Side-chain preferences of a minibinder against the nucleoside-triphosphatase THEP1

The target was the nucleoside-triphosphatase THEP1 from Marinobacter, or possibly one domain of it. The site comprised two helical segments, their adjoining loops and the N-terminus, and combined hydrophobic side chains with several charged ones.

Target sequence: MGTEFNLAAIIYDSNDQHVDALLHSVAARLNGRGDRVAGLAMVLNEQGLRRKPMALQDLETGREYSIAQNLGKESQSCCLDPYGLAEATGALRALLEQPPKLAIVNRFGQQEIGGKGCRAEFLQLLDAGIPVLTVVKRKFVTQWHEFSGGEAVDLPFSEAAVQQWCDEVLNK

Starting sequence of the 64-residue helical minibinder: QTDLEFFQEMVAQNMGNMKLLSIALRIVAGNLEKFKDPEWEALKRAIEARLRVLEREWRRRGGR

This is the structural model for those sequences.
Amino acid sequence: MGTEFNLAAIIYDSNDQHVDALLHSVAARLNGRGDRVAGLAMVLNEQGLRRKPMALQDLETGREYSIAQNLGKESQSCCLDPYGLAEATGALRALLEQPPKLAIVNRFGQQEIGGKGCRAEFLQLLDAGIPVLTVVKRKFVTQWHEFSGGEAVDLPFSEAAVQQWCDEVLNK
Amino acid sequence: QTDLEFFQEMVAQNMGNMKLLSIALRIVAGNLEKFKDPEWEALKRAIEARLRVLEREWRRRGGR
Repeated sequence: MGTEFNLAAIIYDSNDQHVDALLHSVAARLNGRGDRVAGLAMVLNEQGLRRKPMALQDLETGREYSIAQNLGKESQSCCLDPYGLAEATGALRALLEQPPKLAIVNRFGQQEIGGKGCRAEFLQLLDAGIPVLTVVKRKFVTQWHEFSGGEAVDLPFSEAAVQQWCDEVLNK
Repeated sequence: QTDLEFFQEMVAQNMGNMKLLSIALRIVAGNLEKFKDPEWEALKRAIEARLRVLEREWRRRGGR
């Protein structure tokens, strides 16, 4: 039973942090040195924060997937776009055909906690031997530990710590 | 629980995948240490039993 379990999450506190920009930066640095990194991250605005309305970006092709439905200005709740989410999830599955050295999944969040979203894709990527990096909001850390069985690495919101973990899983 | 149901379904749908079941076993065992819940224990035992069957079949086929 010596199966590798290379799964890590950056733990962050609020949407005002630049955690998504950190994912983009790590992917760009690793790709720039020849280590193919693929997956999904939130589309950023010019300030390096999540663009509104929210979208996911394929880190290899630049394709964007809308994940927020436009319900008009008077809506009091943010609604997810199930079609965009399904297409983005399909982009993660496509990585199984040509595995990258590392995959980024945009987050483990409310959809995943509810038994939906990308839960299955986390496991499929691990099954394929692909290291996985994601982000988890601190308020969801308990659910994250339940999903991962405590086997994942929790990383601080630190470029140095994240890069060190990436280097460890890639240099084996 | 949502995680318990997810892993119960995942195991049921992947009874032939030794690697995925091994990953699931690590997760289920980790949850059992934390919660000490009879349903998690039953799931752990089911995965272990299934892996023993698959391991025997793998060896019978010459480790292919």

All structures and effects on binding described here were computed, and none was measured. Each mutant carried one edit and was compared with the parent, the best design at that point.

T2Y, in the binder's N-terminal loop, was predicted to diminish binding sharply. The threonine had only grazed target I113, G114, G115 and R119, and the mutant could not be placed reliably on the target. An aromatic ring may have been too bulky here.

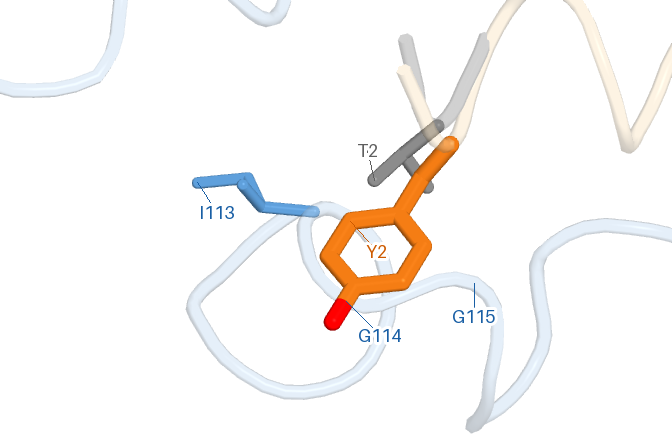
The T2Y edit beside target I113, G114 and G115, with the old side chain in gray, the new one in orange and target residues in blue. Only one of the repeated predictions is pictured each time, with dashes for its possible hydrogen bonds; the description keeps to bonds found in a majority of the models.

F6Q, in the binder's first helix, scored far below the parent. The phenylalanine had rested against target R119, A120 and L123, whereas glutamine gave no dependable complex. A polar amide probably could not replace the ring's hydrophobic surface.

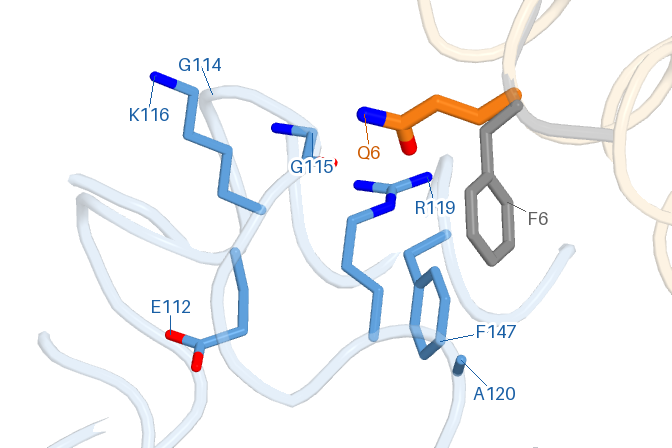
F6Q overlaid on the parent's pose, with target residues including R119, A120 and F147.

R26V, in the second helix, was predicted to be strongly deleterious. The arginine had hydrogen-bonded to the backbone of target T3, lain against target F5 and E151, and formed a salt bridge with the latter. Valine left the binding mode uncertain, perhaps because it reached too little of this surface.

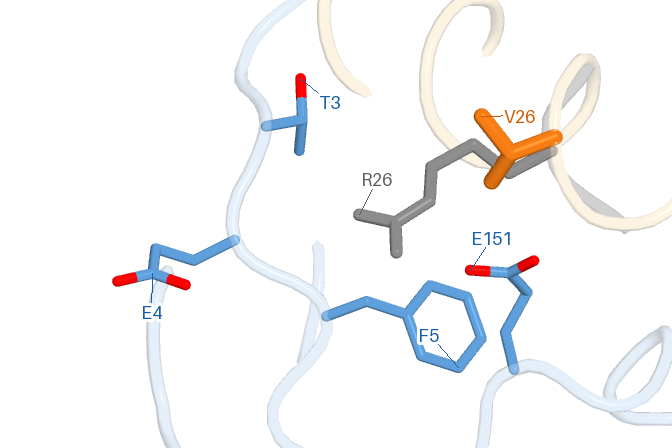
R26V overlaid on the parent's pose, near target T3, E4, F5 and E151.

With F35D, in a binder loop, predicted binding was greatly reduced. The ring had leaned on target E146, and the mutant found no convincing position. Aspartate plausibly removed that packing while setting one negative charge beside another.

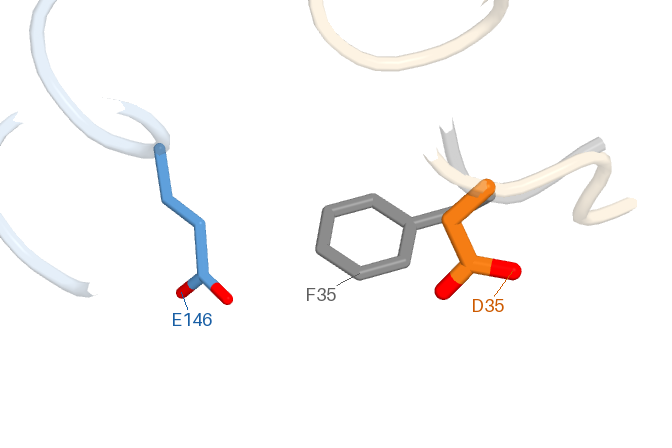
F35D overlaid on the parent's pose, beside target E146.

F7H, in the first helix, was predicted to be very harmful. The phenylalanine had packed against target L123 and F147. No reliable complex emerged with histidine, whose smaller, more polar ring presumably suited this hydrophobic patch poorly.

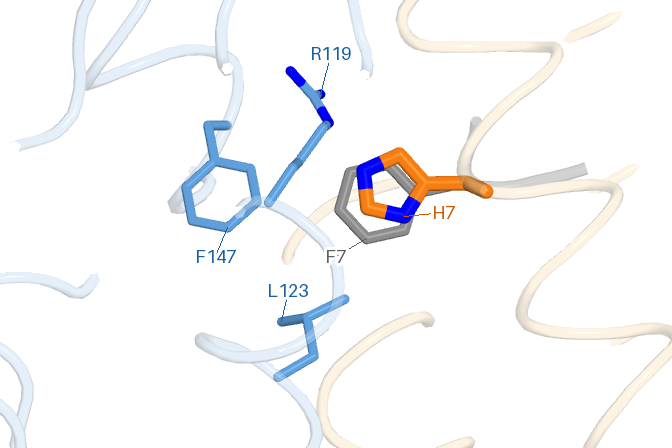
F7H with target R119, L123 and F147.

The second-helix edit L25I scored far below the parent. The leucine had made no persistent target contact, yet the mutant's placement was uncertain, so the contacts did not explain the result. A β-branched side chain may have disturbed the binder's own helix.

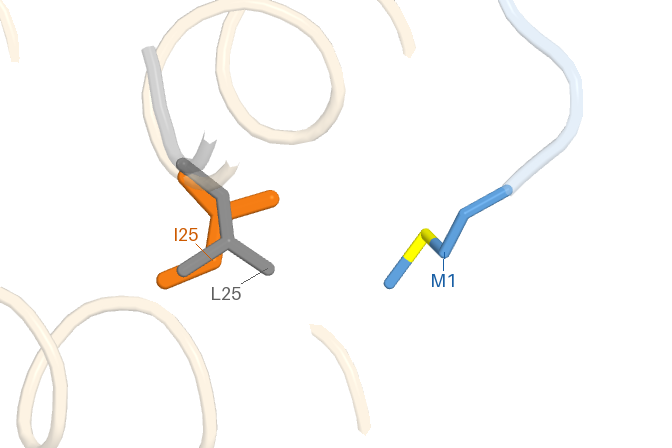
L25I overlaid on the parent's pose, with target M1.

S22V, in the same helix, was predicted to diminish binding severely. The serine had just brushed target M1 and T3, and valine yielded no trustworthy arrangement. Such light contacts offered little explanation, although added bulk was one possibility.

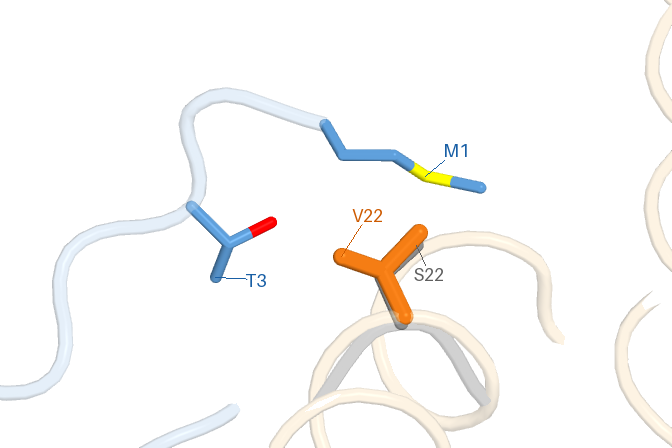
S22V overlaid on the parent's pose, near target M1 and T3.

T2D, in the N-terminal loop, was predicted to be highly deleterious. Threonine's glancing contacts with target I113, G114, G115 and R119 gave way to an unresolved complex. Since both aspartate and tyrosine fared badly, bulk alone seemed unlikely to account for this position's sensitivity.

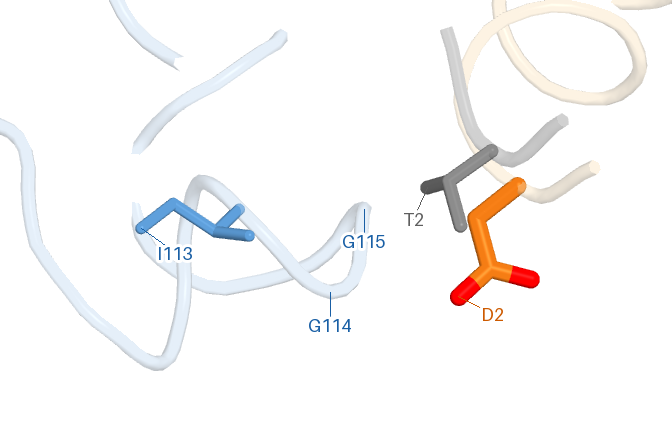
T2D beside target I113, G114 and G115.

For R26S, in the second helix, predicted binding was much reduced. Arginine's links to target T3, F5 and E151 had no dependable counterpart in the mutant. Like valine, serine may have been too short to hold this edge of the site in the starting design.

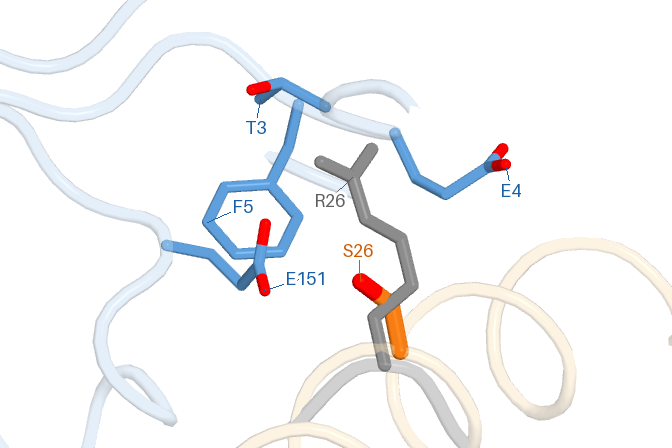
R26S with target T3, E4, F5 and E151.

K19R, early in the second helix, was predicted to boost binding, and this mutant became the parent. Like the lysine, the arginine lay against target D127 and hydrogen-bonded to its backbone. Elsewhere, binder D3 stopped packing against target E146. The contacts did not clearly explain the gain, though the guanidinium group may have offered better hydrogen-bond geometry.

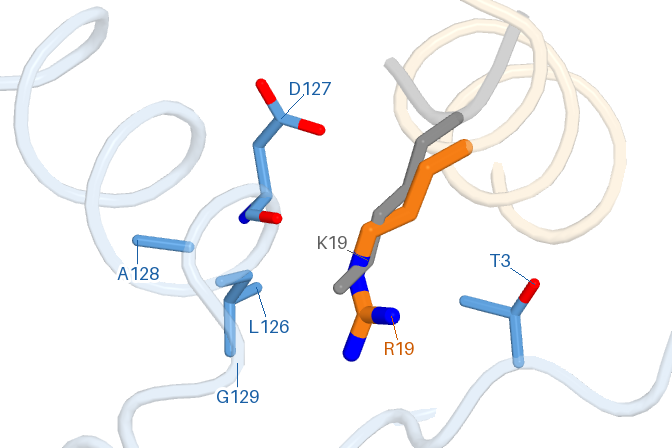
K19R among target T3, L126, D127, A128 and G129.

D3T, in the first helix, was predicted to be beneficial and was carried forward with K19R. The aspartate had formed a salt bridge with target R119 but sat near the like-charged target E146. Threonine instead hydrogen-bonded to E146 and packed against it. Binder Q1 gained a hydrogen bond to R119, while binder F35 lost its contact with E146. Replacing repulsion with a hydrogen bond apparently outweighed the loss of the salt bridge.

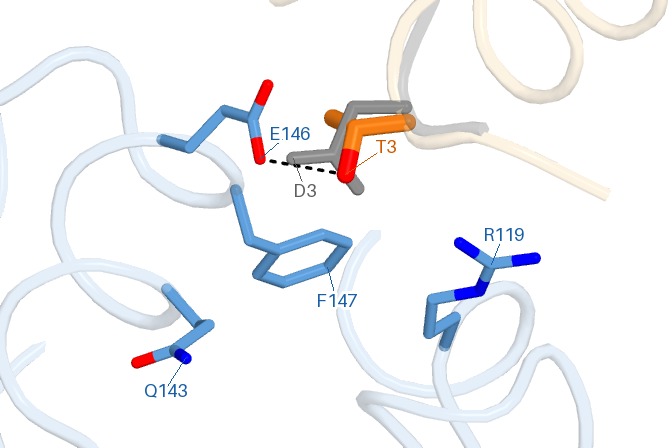
D3T with target R119, Q143, E146 and F147.

T3S, at the same binder position, scored below the new parent, so threonine was retained. Serine preserved both the hydrogen bond and the packing with target E146, but the bond between binder Q1 and target R119 disappeared. Threonine's methyl group may have helped to orient the binder's N-terminus.

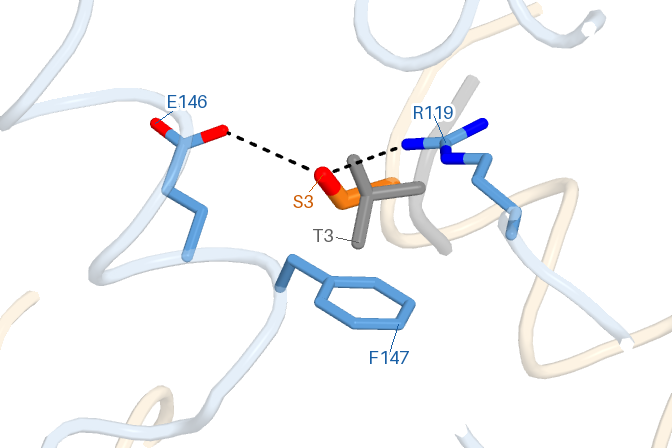
T3S near target R119, E146 and F147.

F6V, in the first helix, was predicted to be severely harmful. In this parent the ring contacted target F147 as well as R119, A120 and L123, and with valine no credible binding mode remained. Taken with F6Q, this suggested that the position needed a side chain both large and hydrophobic.

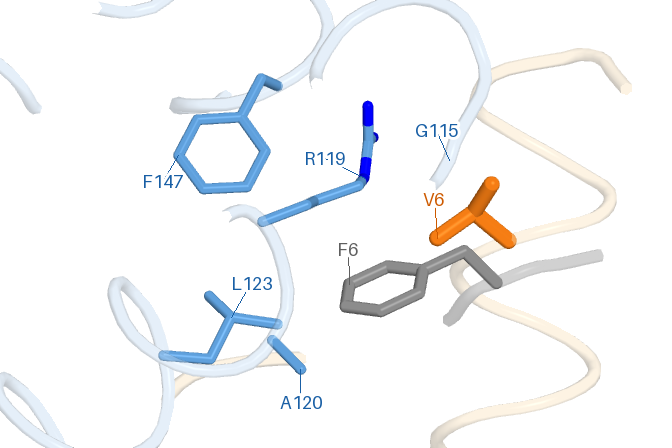
F6V with target G115, R119, A120, L123 and F147.

With the neighbouring edit F7Y, predicted binding was essentially unchanged, and the parent was kept. Tyrosine maintained the packing against target L123 and F147 and added a hydrogen bond to the F147 backbone, without evident benefit. Set beside F7H, this implied that the six-membered aromatic ring was the important feature.

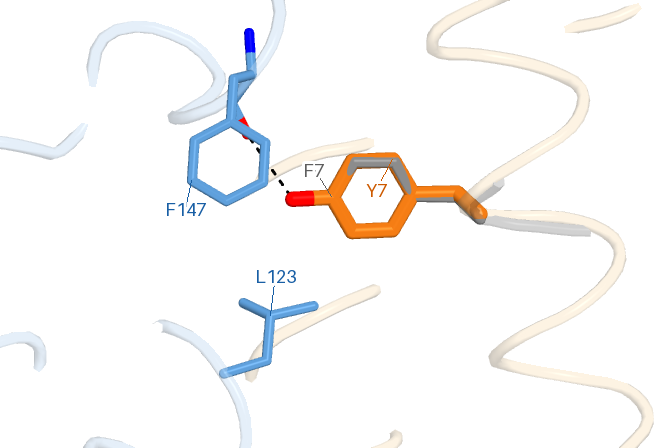
F7Y against target L123 and F147.

A24I, in the second helix, was predicted to be helpful and joined K19R and D3T in the parent. Alanine had made no lasting target contact, whereas isoleucine lightly touched target L123. Binder W40, in the third helix, also came to rest on target E146. The larger side chain may have filled space at the edge of the interface or adjusted how the binder's helices sat together.

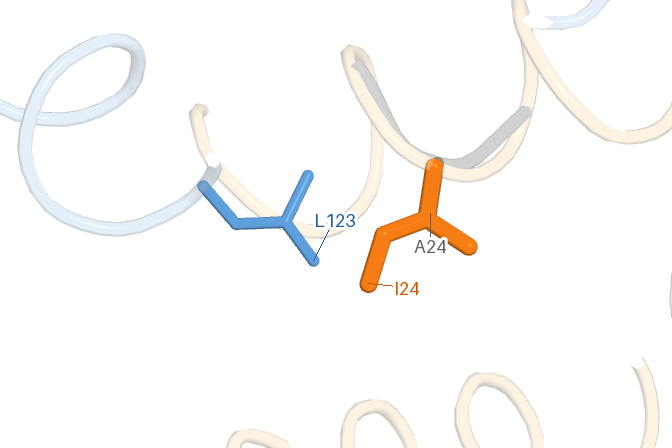
A24I beside target L123.

R26I, also in the second helix, was predicted to be roughly neutral and was not adopted. Isoleucine gave up the hydrogen bond to target T3 and the salt bridge with target E151, but packed against both residues and target F5. Binder S22 gained contact with target T3 as binder R19 lost it, and binder W40 left target E146. Packing could apparently substitute for arginine's polar bonds. Because valine and serine had been tried in an earlier parent, the tolerance could have reflected isoleucine's greater size, the intervening edits, or both.

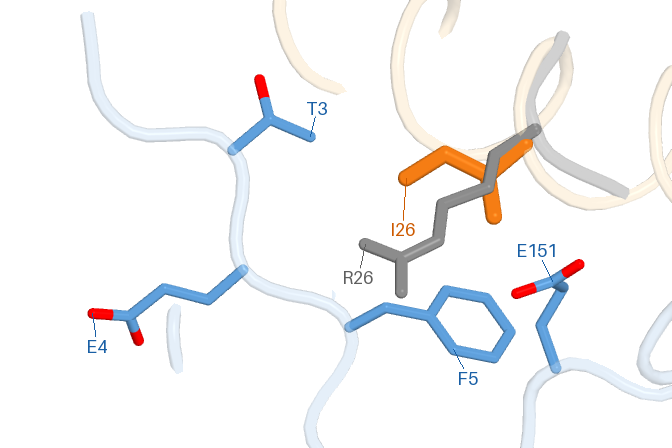
R26I with target T3, E4, F5 and E151.

The best design overall combined D3T, K19R and A24I. It scored far above the starting design in predicted binding, and its interface was modelled with confidence.

Final sequence: QTTLEFFQEMVAQNMGNMRLLSIILRIVAGNLEKFKDPEWEALKRAIEARLRVLEREWRRRGGR

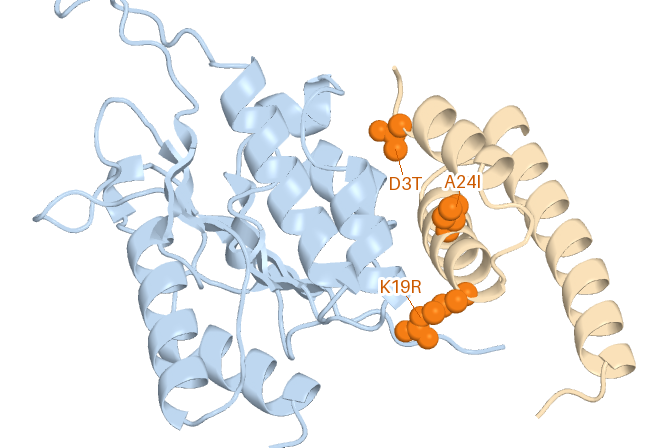
The whole final complex, with the target in pale blue, the binder in pale orange and the side chains introduced by D3T, K19R and A24I as orange spheres.

Taken together, the predictions favored large aromatic side chains at binder positions 6 and 7, against target L123 and F147, with phenylalanine at 6 and phenylalanine or tyrosine at 7. Around them, they preferred threonine at 3 beside target E146, arginine at 19 against target D127, and isoleucine at 24 near target L123. Position 26 accepted arginine or, in the final background, isoleucine against target T3, F5 and E151. Binder M10, I23 and I27 supplied further packing, and N17, L20 and N31 further hydrogen bonds, although none of these was varied.

The predictions disfavored acidic side chains near target E146, smaller or strongly polar replacements for the central rings and, at least in the starting design, short side chains at binder position 26. They also favored leaving binder T2, S22 and L25 in place, since every edit tried there was strongly deleterious in the models despite little or no contact with the target.